A tryptophan in the C-terminal tail of a phosphopantetheine-binding protein from Eubacteriales is the most distinctive residue of the site that this antibody Fv faces. Structures and binding outcomes alike are computed here, not measured.

Target sequence: MSETEKRVKDIWSEVFHTSDIALTDNFFEIGGDSIKGMQIITKLNQQLSFIEVTDFFEYQTIADIAAKIDQDYSWRE

Starting Fv: VH: EVQLVESGPGLVQPSQSLSITCTVSGFDLFIDNVHWVRQSPGKGLEWLGVISGRGKTEYNAAFISRLSITKDNSKSQVFFKMNSLQPNDTAVYYCDRSEGGQRRLDYWGQGTLVTVSA VL: DVLMTQSPLSLPVSLGDQASISCRSSQTVLSSKGINYLEWYLQKPGQSPKLLIYKASNRFYGVPDRFSGSGSGTDFTLKISRVEAEDLGVYYCFQTEHDPPTFGGGTKLEIK

Folding the sequences together gives this model.
Amino acid sequence: MSETEKRVKDIWSEVFHTSDIALTDNFFEIGGDSIKGMQIITKLNQQLSFIEVTDFFEYQTIADIAAKIDQDYSWRE
Amino acid sequence: EVQLVESGPGLVQPSQSLSITCTVSGFDLFIDNVHWVRQSPGKGLEWLGVISGRGKTEYNAAFISRLSITKDNSKSQVFFKMNSLQPNDTAVYYCDRSEGGQRRLDYWGQGTLVTVSA
Amino acid sequence: DVLMTQSPLSLPVSLGDQASISCRSSQTVLSSKGINYLEWYLQKPGQSPKLLIYKASNRFYGVPDRFSGSGSGTDFTLKISRVEAEDLGVYYCFQTEHDPPTFGGGTKLEIK
């Protein structure tokens, strides 16, 4: 589990109130809704990396969001 | 308070490897970037490379064949390794911070002098 | 590599004088988004360099307003309106638009 995956998982665990979440669990299938989605995006933007609402609908697992964050990262930007 | 402190060997024999540890505090190594810069009488200030918060490295092409930058976020340490040192590698070596998303080198360590014997 | 050429190499002044330091790049450092990725650093004797100006004209936190940066593209200037003793040292420009980032050769500000 990468450092980015750990930090994304911590954010999801806080929002879902459980640490029992696999890196491949789909957000909507485990009980995600629009409120939890916005909470996760807000926390990601504050604590880790900018994620747009449209990105979240494409990247619906911890692993996918973490991979997106790492793919887009640049020291210049 | 942001701080960076370099710790190096001082003296290196020709053709040997140089290892320097940058110990940081006051910022999150997972978010911010650490750059390496050296200063020598012959070449002045030279940017050597960077490790980003996510661990991606970029190196000055002149050094890429012999330079490796790694880090341990949990220890707040960045590691600089350069192979095959020659006398013209004698310089003060600095580690520097740039905030994630910023390019400016806003905090510098005090530097460590590395002398490669002739 | 982008060559950063500073002039003059040495600038003798009296305290209270205005000082002006030039930096020219061999390629434009103006990005496609209209940002000049040009910085100025001061290295005082016995110290590491410290950031003064970023994005050509923005003063970094704690830098006195007697320091001003200007210019665009390939030609940049750092001005000090009234030189004080703590301003003495070597000034470097630095570009981060092109790989590798490169420094100028330095301009030593010193007492006449």

Numbering is sequential along each chain. Antibody residues are marked VH or VL, and unmarked residues belong to the target. The tryptophan, W75, lies in a loop with Y73, R76 and E77, and the starting Fv also reaches R7, L48 and D70 on helices. Each design is compared with the template, the best design so far, which is initially the starting Fv.

The first design is VH G100->Y + VL F60->Y. The CDR-H3 glycine only grazes Y73, and the CDR-L2 phenylalanine has no stable target contact. Predicted affinity is essentially unchanged, so the template stays. VH Y100 hydrogen-bonds to S49 and packs against S49 and Y73, while VL Y60 remains off the interface. A salt bridge from VH R103 to E77 disappears, possibly offsetting the gain.

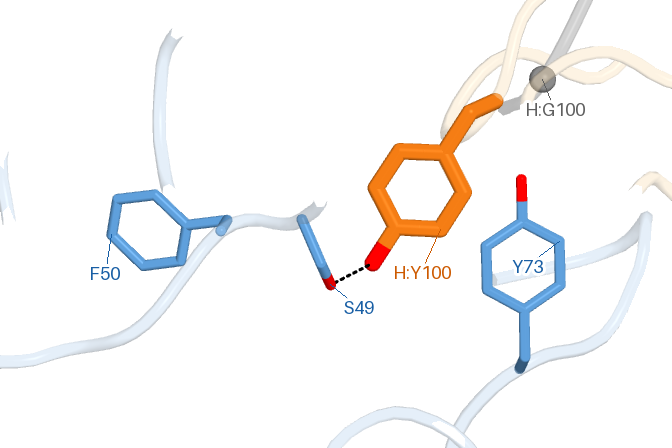
VH G100->Y is shown with S49, F50 and Y73, with the old side chain gray, the new one orange and target residues blue. Dashes in these pictures mark polar contacts in a single prediction; some don't hold up in repeat predictions, and the text doesn't count them.

VH S52->M + VH G53->A + VH E58->A alters CDR-H2, where the serine lies against Y73, the glycine backbone hydrogen-bonds to Y73, and the glutamate packs and hydrogen-bonds with W75. The design scores below the template and has no reliable pose. Crowding near Y73 or loss of the bond to W75 could be responsible.

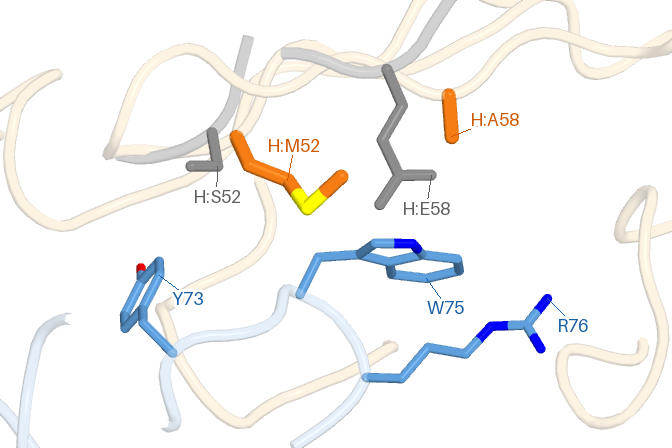
VH S52->M and VH E58->A are shown with Y73, W75 and R76.

In VH F30->L + VH E58->R, the same glutamate is replaced along with a CDR-H1 phenylalanine that covers E3, T4, R7 and L48. Predicted affinity is lower, and the binding mode is uncertain. Leucine offers less surface, and arginine cannot accept a hydrogen bond from the W75 indole, so either may contribute.

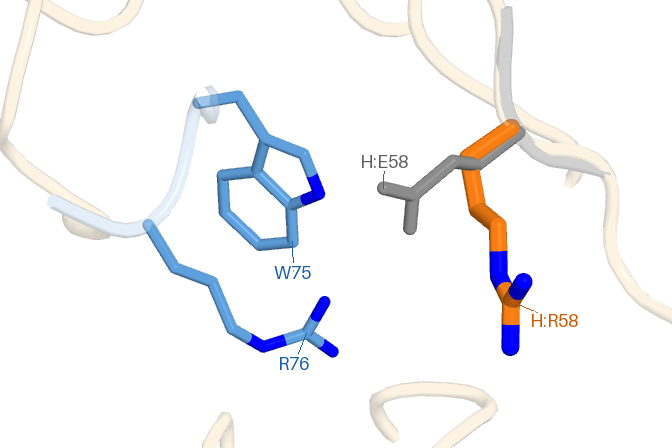
VH E58->R is shown with W75 and R76, overlaid on the template's pose.

VH S52->N + VH S98->I + VH G100->Y replaces the serine against Y73 and two CDR-H3 residues that only brush W75 and Y73, respectively. This design scores far above the template and takes its place. VH N52 still packs against Y73, and VH I98 now packs against W75. VH Y100 contacts S49, F50 and Y73, with hydrogen bonds to S49 and the F50 backbone, although the VH R103 salt bridge to E77 is again lost. Because this tyrosine brought no gain earlier, the benefit probably depends on its companions, perhaps through isoleucine's hydrophobic contact with the indole.

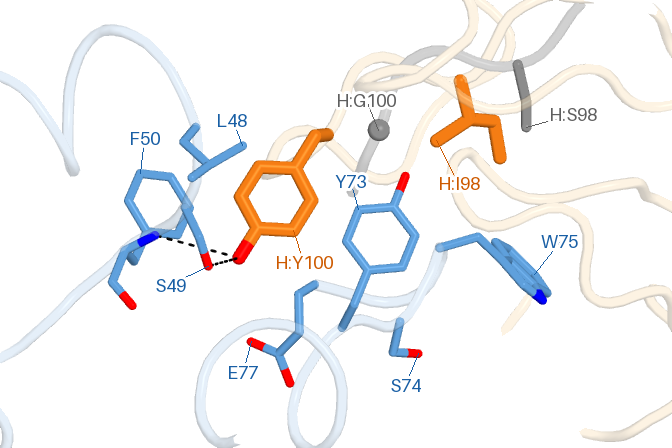
VH G100->Y and VH S98->I are shown with S49, F50, Y73 and W75.

VH R54->K + VH Y100->M exchanges that tyrosine and a CDR-H2 arginine that pairs with D70 and rests on Y73. Predicted affinity is much lower. The lysine retains the Y73 contact but not the salt bridge, and methionine hardly reaches L48 and S49. VH I31 and VH N33 lose their hydrogen bonds to Y73, and VH R103 loses its bond to the R76 backbone. New links from VH K56 to D72 and from VH N52 to the Y73 backbone apparently do not compensate.

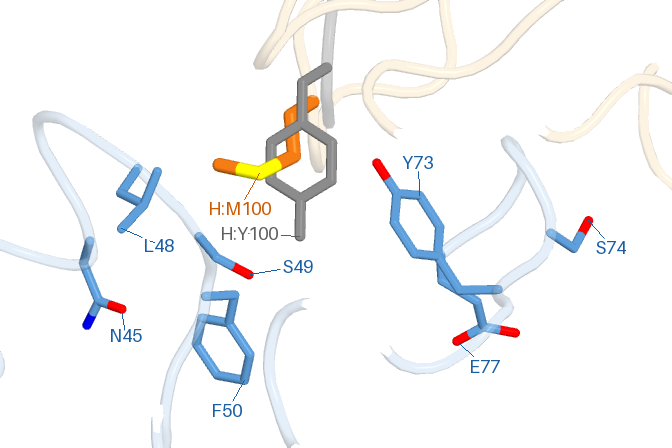
VH Y100->M is shown with L48, S49, F50 and Y73.

VH N33->W + VH Y100->T pairs another replacement of the tyrosine with one in CDR-H1, where the asparagine hydrogen-bonds to Y73 and lies against W75. The design scores well below the template, with no dependable pose. Tryptophan may be too bulky between the target's rings, and threonine too short to span S49, F50 and Y73.

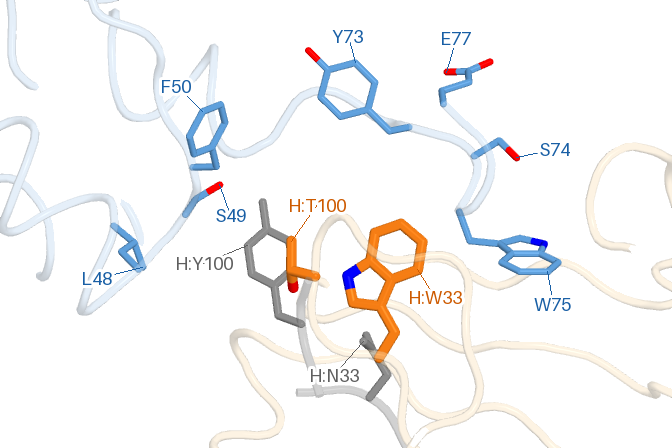
VH Y100->T and VH N33->W are shown with S49, F50, Y73 and W75.

With VH V50->M + VH R54->Q, a CDR-H2 valine against W75 changes together with the arginine that pairs with D70. Predicted affinity is far lower, and the complex cannot be placed with confidence. Neutral glutamine cannot form the salt bridge, and the longer methionine may crowd W75.

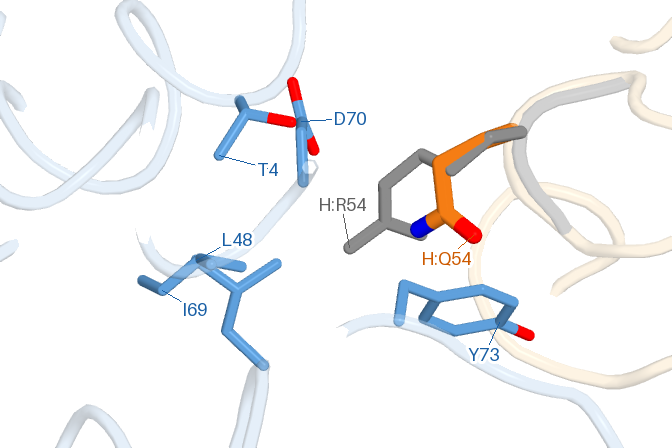
VH R54->Q is shown with L48, D70 and Y73, overlaid on the template's pose.

VH Y100->H + VH R103->D changes the tyrosine and a CDR-H3 arginine that packs against W75 and R76 and hydrogen-bonds to the R76 backbone, despite their like charges. The result scores below the template. The pose shifts: histidine bonds to Y73 and packs against Y73, R76 and E77, while aspartate finds no lasting partner. VH N33, VH H35 and VH V50 all lose their packing against W75, a likely cost.

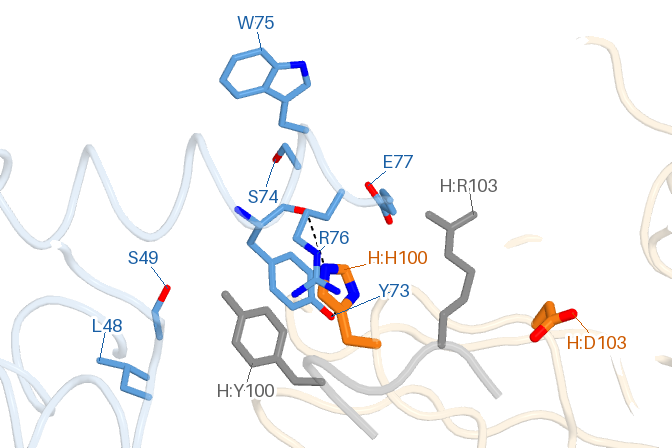
VH Y100->H and VH R103->D are shown with Y73, W75, R76 and E77.

VH R103->Q + VL V29->L combines a different replacement of that arginine with one at a CDR-L1 valine that has no stable target contact. Predicted affinity is higher, and this design becomes the template. Glutamine packs along W75, R76 and E77 and makes backbone hydrogen bonds with E77. That residue also gains packing and a hydrogen bond from VL Y37 and a salt bridge from VL K55. VL L29 stays off the interface, so the likelier explanation is that a neutral amide relieves repulsion with R76 while still holding the tail, although its effect is not isolated.

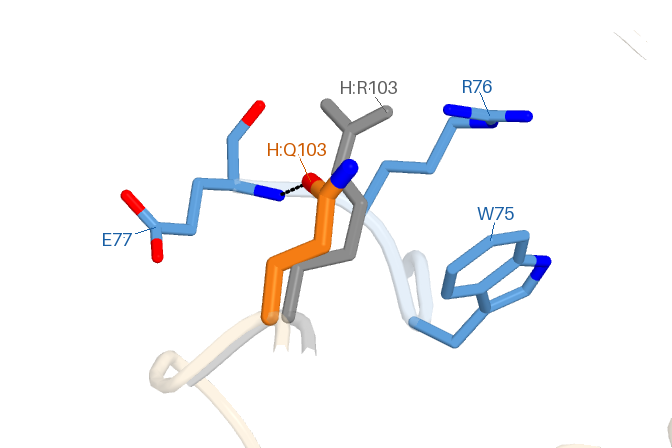
VH R103->Q is shown with W75, R76 and E77.

VH D28->W + VH Q103->W replaces this glutamine and the CDR-H1 aspartate that forms a salt bridge with R7. The design falls far below the template in score, and its pose is unresolved. Losing the charge pair and forcing a large ring against the tail are both plausible causes.

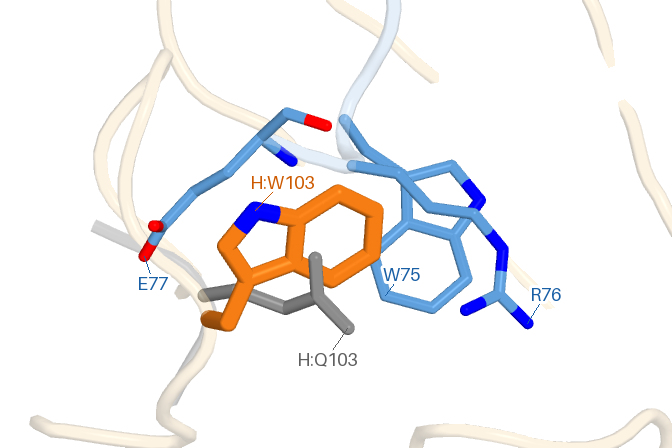
VH Q103->W is shown with W75, R76 and E77, overlaid on the template's pose.

In VH E99->K + VL H98->Y, the CDR-H3 glutamate has no persistent target contact, and the CDR-L3 histidine only skims R76. The design scores above the template, and both replacements are carried forward. Neither new side chain makes more contact than its predecessor, so direct contacts do not explain the gain. VH R104, however, now forms a salt bridge with E77, which the nearby charge reversal may encourage.

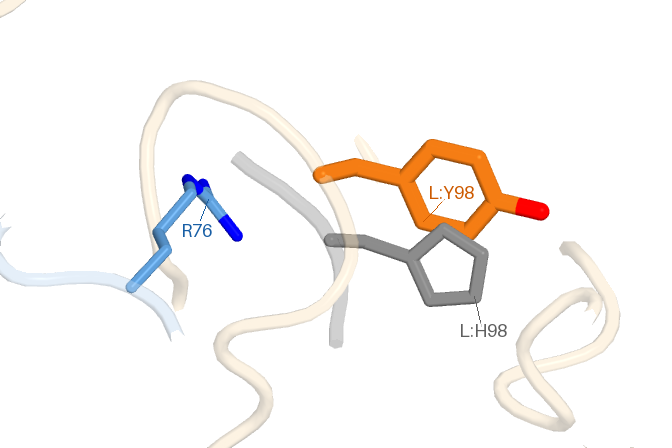
VL H98->Y is shown with R76.

VH N52->H + VH I98->S + VH Y100->R replaces the asparagine against Y73, the isoleucine against W75 and the tyrosine spanning S49, F50 and Y73. Predicted affinity is much lower. Histidine lies against S74 and W75, serine scarcely meets W75, and arginine turns to the backbones of N45 and L48. VH V50 loses W75, and VH G53 loses its bond to Y73. A looser hold on both rings probably outweighs the contacts gained from VH R54 to L48 and from VL P101 to W75.

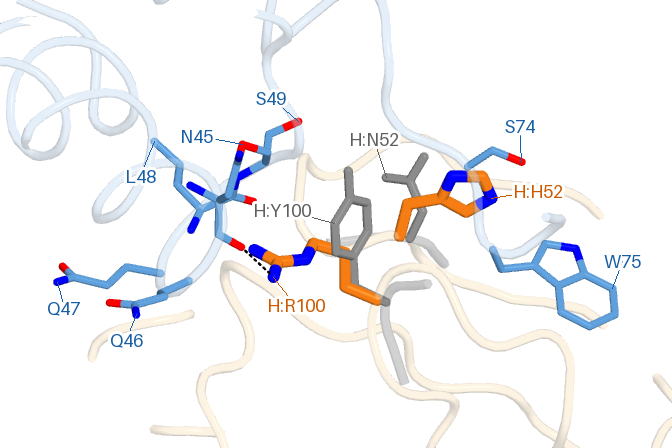
VH Y100->R and VH N52->H are shown with N45, L48, S74 and W75.

VH F30->L + VL Y37->Q removes the ring covering E3, T4 and R7 and a CDR-L1 tyrosine that packs and hydrogen-bonds with E77. The design scores far below the template and yields no trustworthy pose. Both designs containing VH L30 fare poorly, suggesting that the helix prefers a broad ring, though each includes another replacement.

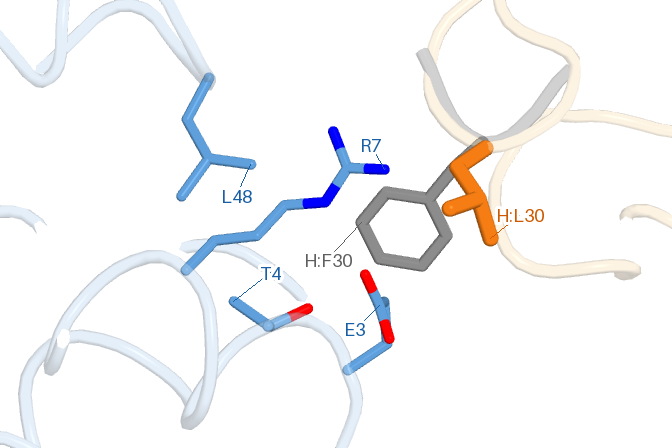
VH F30->L is shown with E3, T4, R7 and L48, overlaid on the template's pose.

VH D28->L + VL Y37->F changes the salt-bridge partner of R7 and the same tyrosine beside E77. Predicted affinity is considerably lower. Leucine makes only marginal contact with R7, and phenylalanine packs against E77 but lacks the hydroxyl to bond with it. The lost polar interactions probably account for the drop, in unknown proportions.

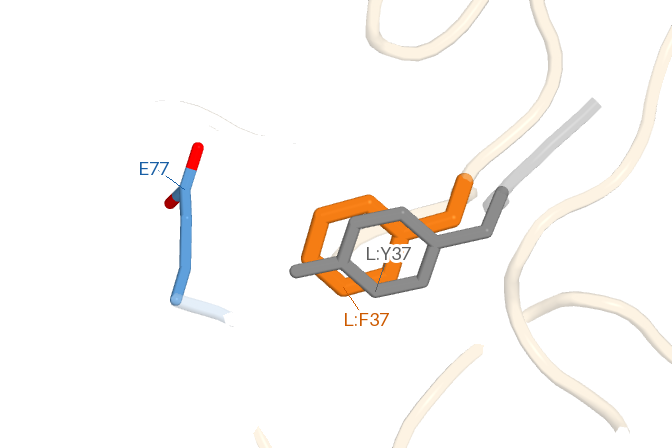
VL Y37->F is shown with E77.

VH D32->E + VH Y100->A alters a CDR-H1 aspartate that grazes Y73 and the tyrosine bonded to S49 and F50. This design scores well below the template. Glutamate remains peripheral, alanine contacts only Y73, and VH Q103 loses its backbone hydrogen bond to E77. Losing the tyrosine's reach to S49 and F50 is the more likely cause.

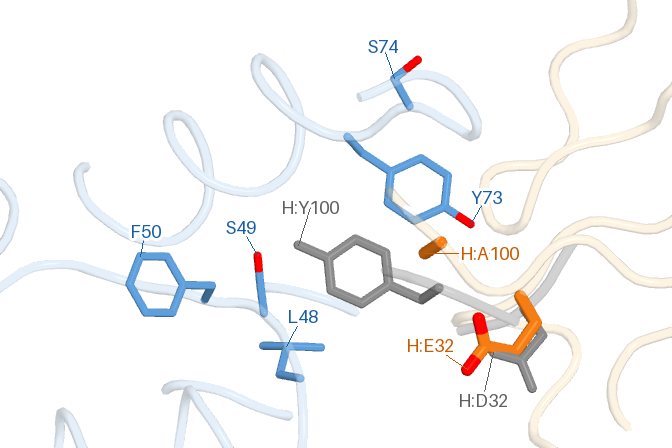
VH Y100->A and VH D32->E are shown with S49, F50 and Y73.

The best design overall carries VH S52->N + VH S98->I + VH E99->K + VH G100->Y + VH R103->Q + VL V29->L + VL H98->Y. Its predicted affinity is far higher than that of the starting Fv, and its interface is modelled with confidence.

Best design: VH: EVQLVESGPGLVQPSQSLSITCTVSGFDLFIDNVHWVRQSPGKGLEWLGVINGRGKTEYNAAFISRLSITKDNSKSQVFFKMNSLQPNDTAVYYCDRIKYGQQRLDYWGQGTLVTVSA VL: DVLMTQSPLSLPVSLGDQASISCRSSQTLLSSKGINYLEWYLQKPGQSPKLLIYKASNRFYGVPDRFSGSGSGTDFTLKISRVEAEDLGVYYCFQTEYDPPTFGGGTKLEIK

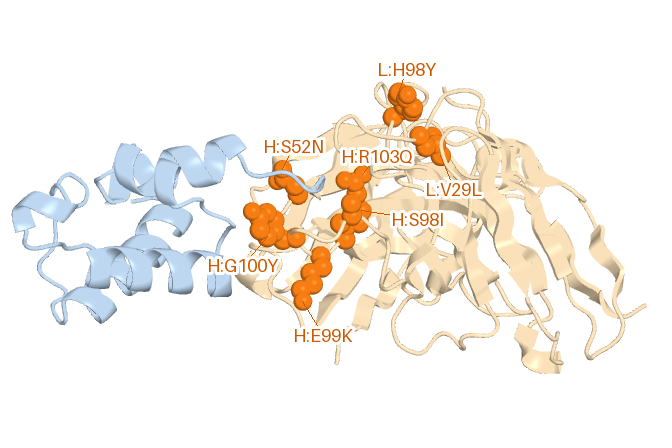
The whole final complex is shown with the target pale blue, the Fv pale orange and side chains that differ from the start as orange spheres.

The predictions favor a close fit around Y73 and W75, although no replacement was tested alone. W75 is best served by compact hydrophobic side chains at VH V50 and VH I98, alongside VH H35 and the hydrogen-bond acceptor VH E58. Around Y73, the preferred residues are small or polar, namely VH N33, VH N52 and VH G53. VH Y100 supplies a ring and hydroxyl that extend the interface to S49 and F50.

At the edges, the predictions favor complementary charges: VH D28 with R7, VH R54 with D70, VL D99 with R76, and VH R104 and VL K55 with E77. They also favor the ring of VH F30 on the N-terminal helix, neutral VH Q103 along the tail and the hydroxyl of VL Y37 at E77. The changes to avoid are added bulk at VH 33 or VH 50, a charged or very large residue at VH 103, loss of the tyrosine at VH 100, and removal of the polar partners of R7, D70 or E77.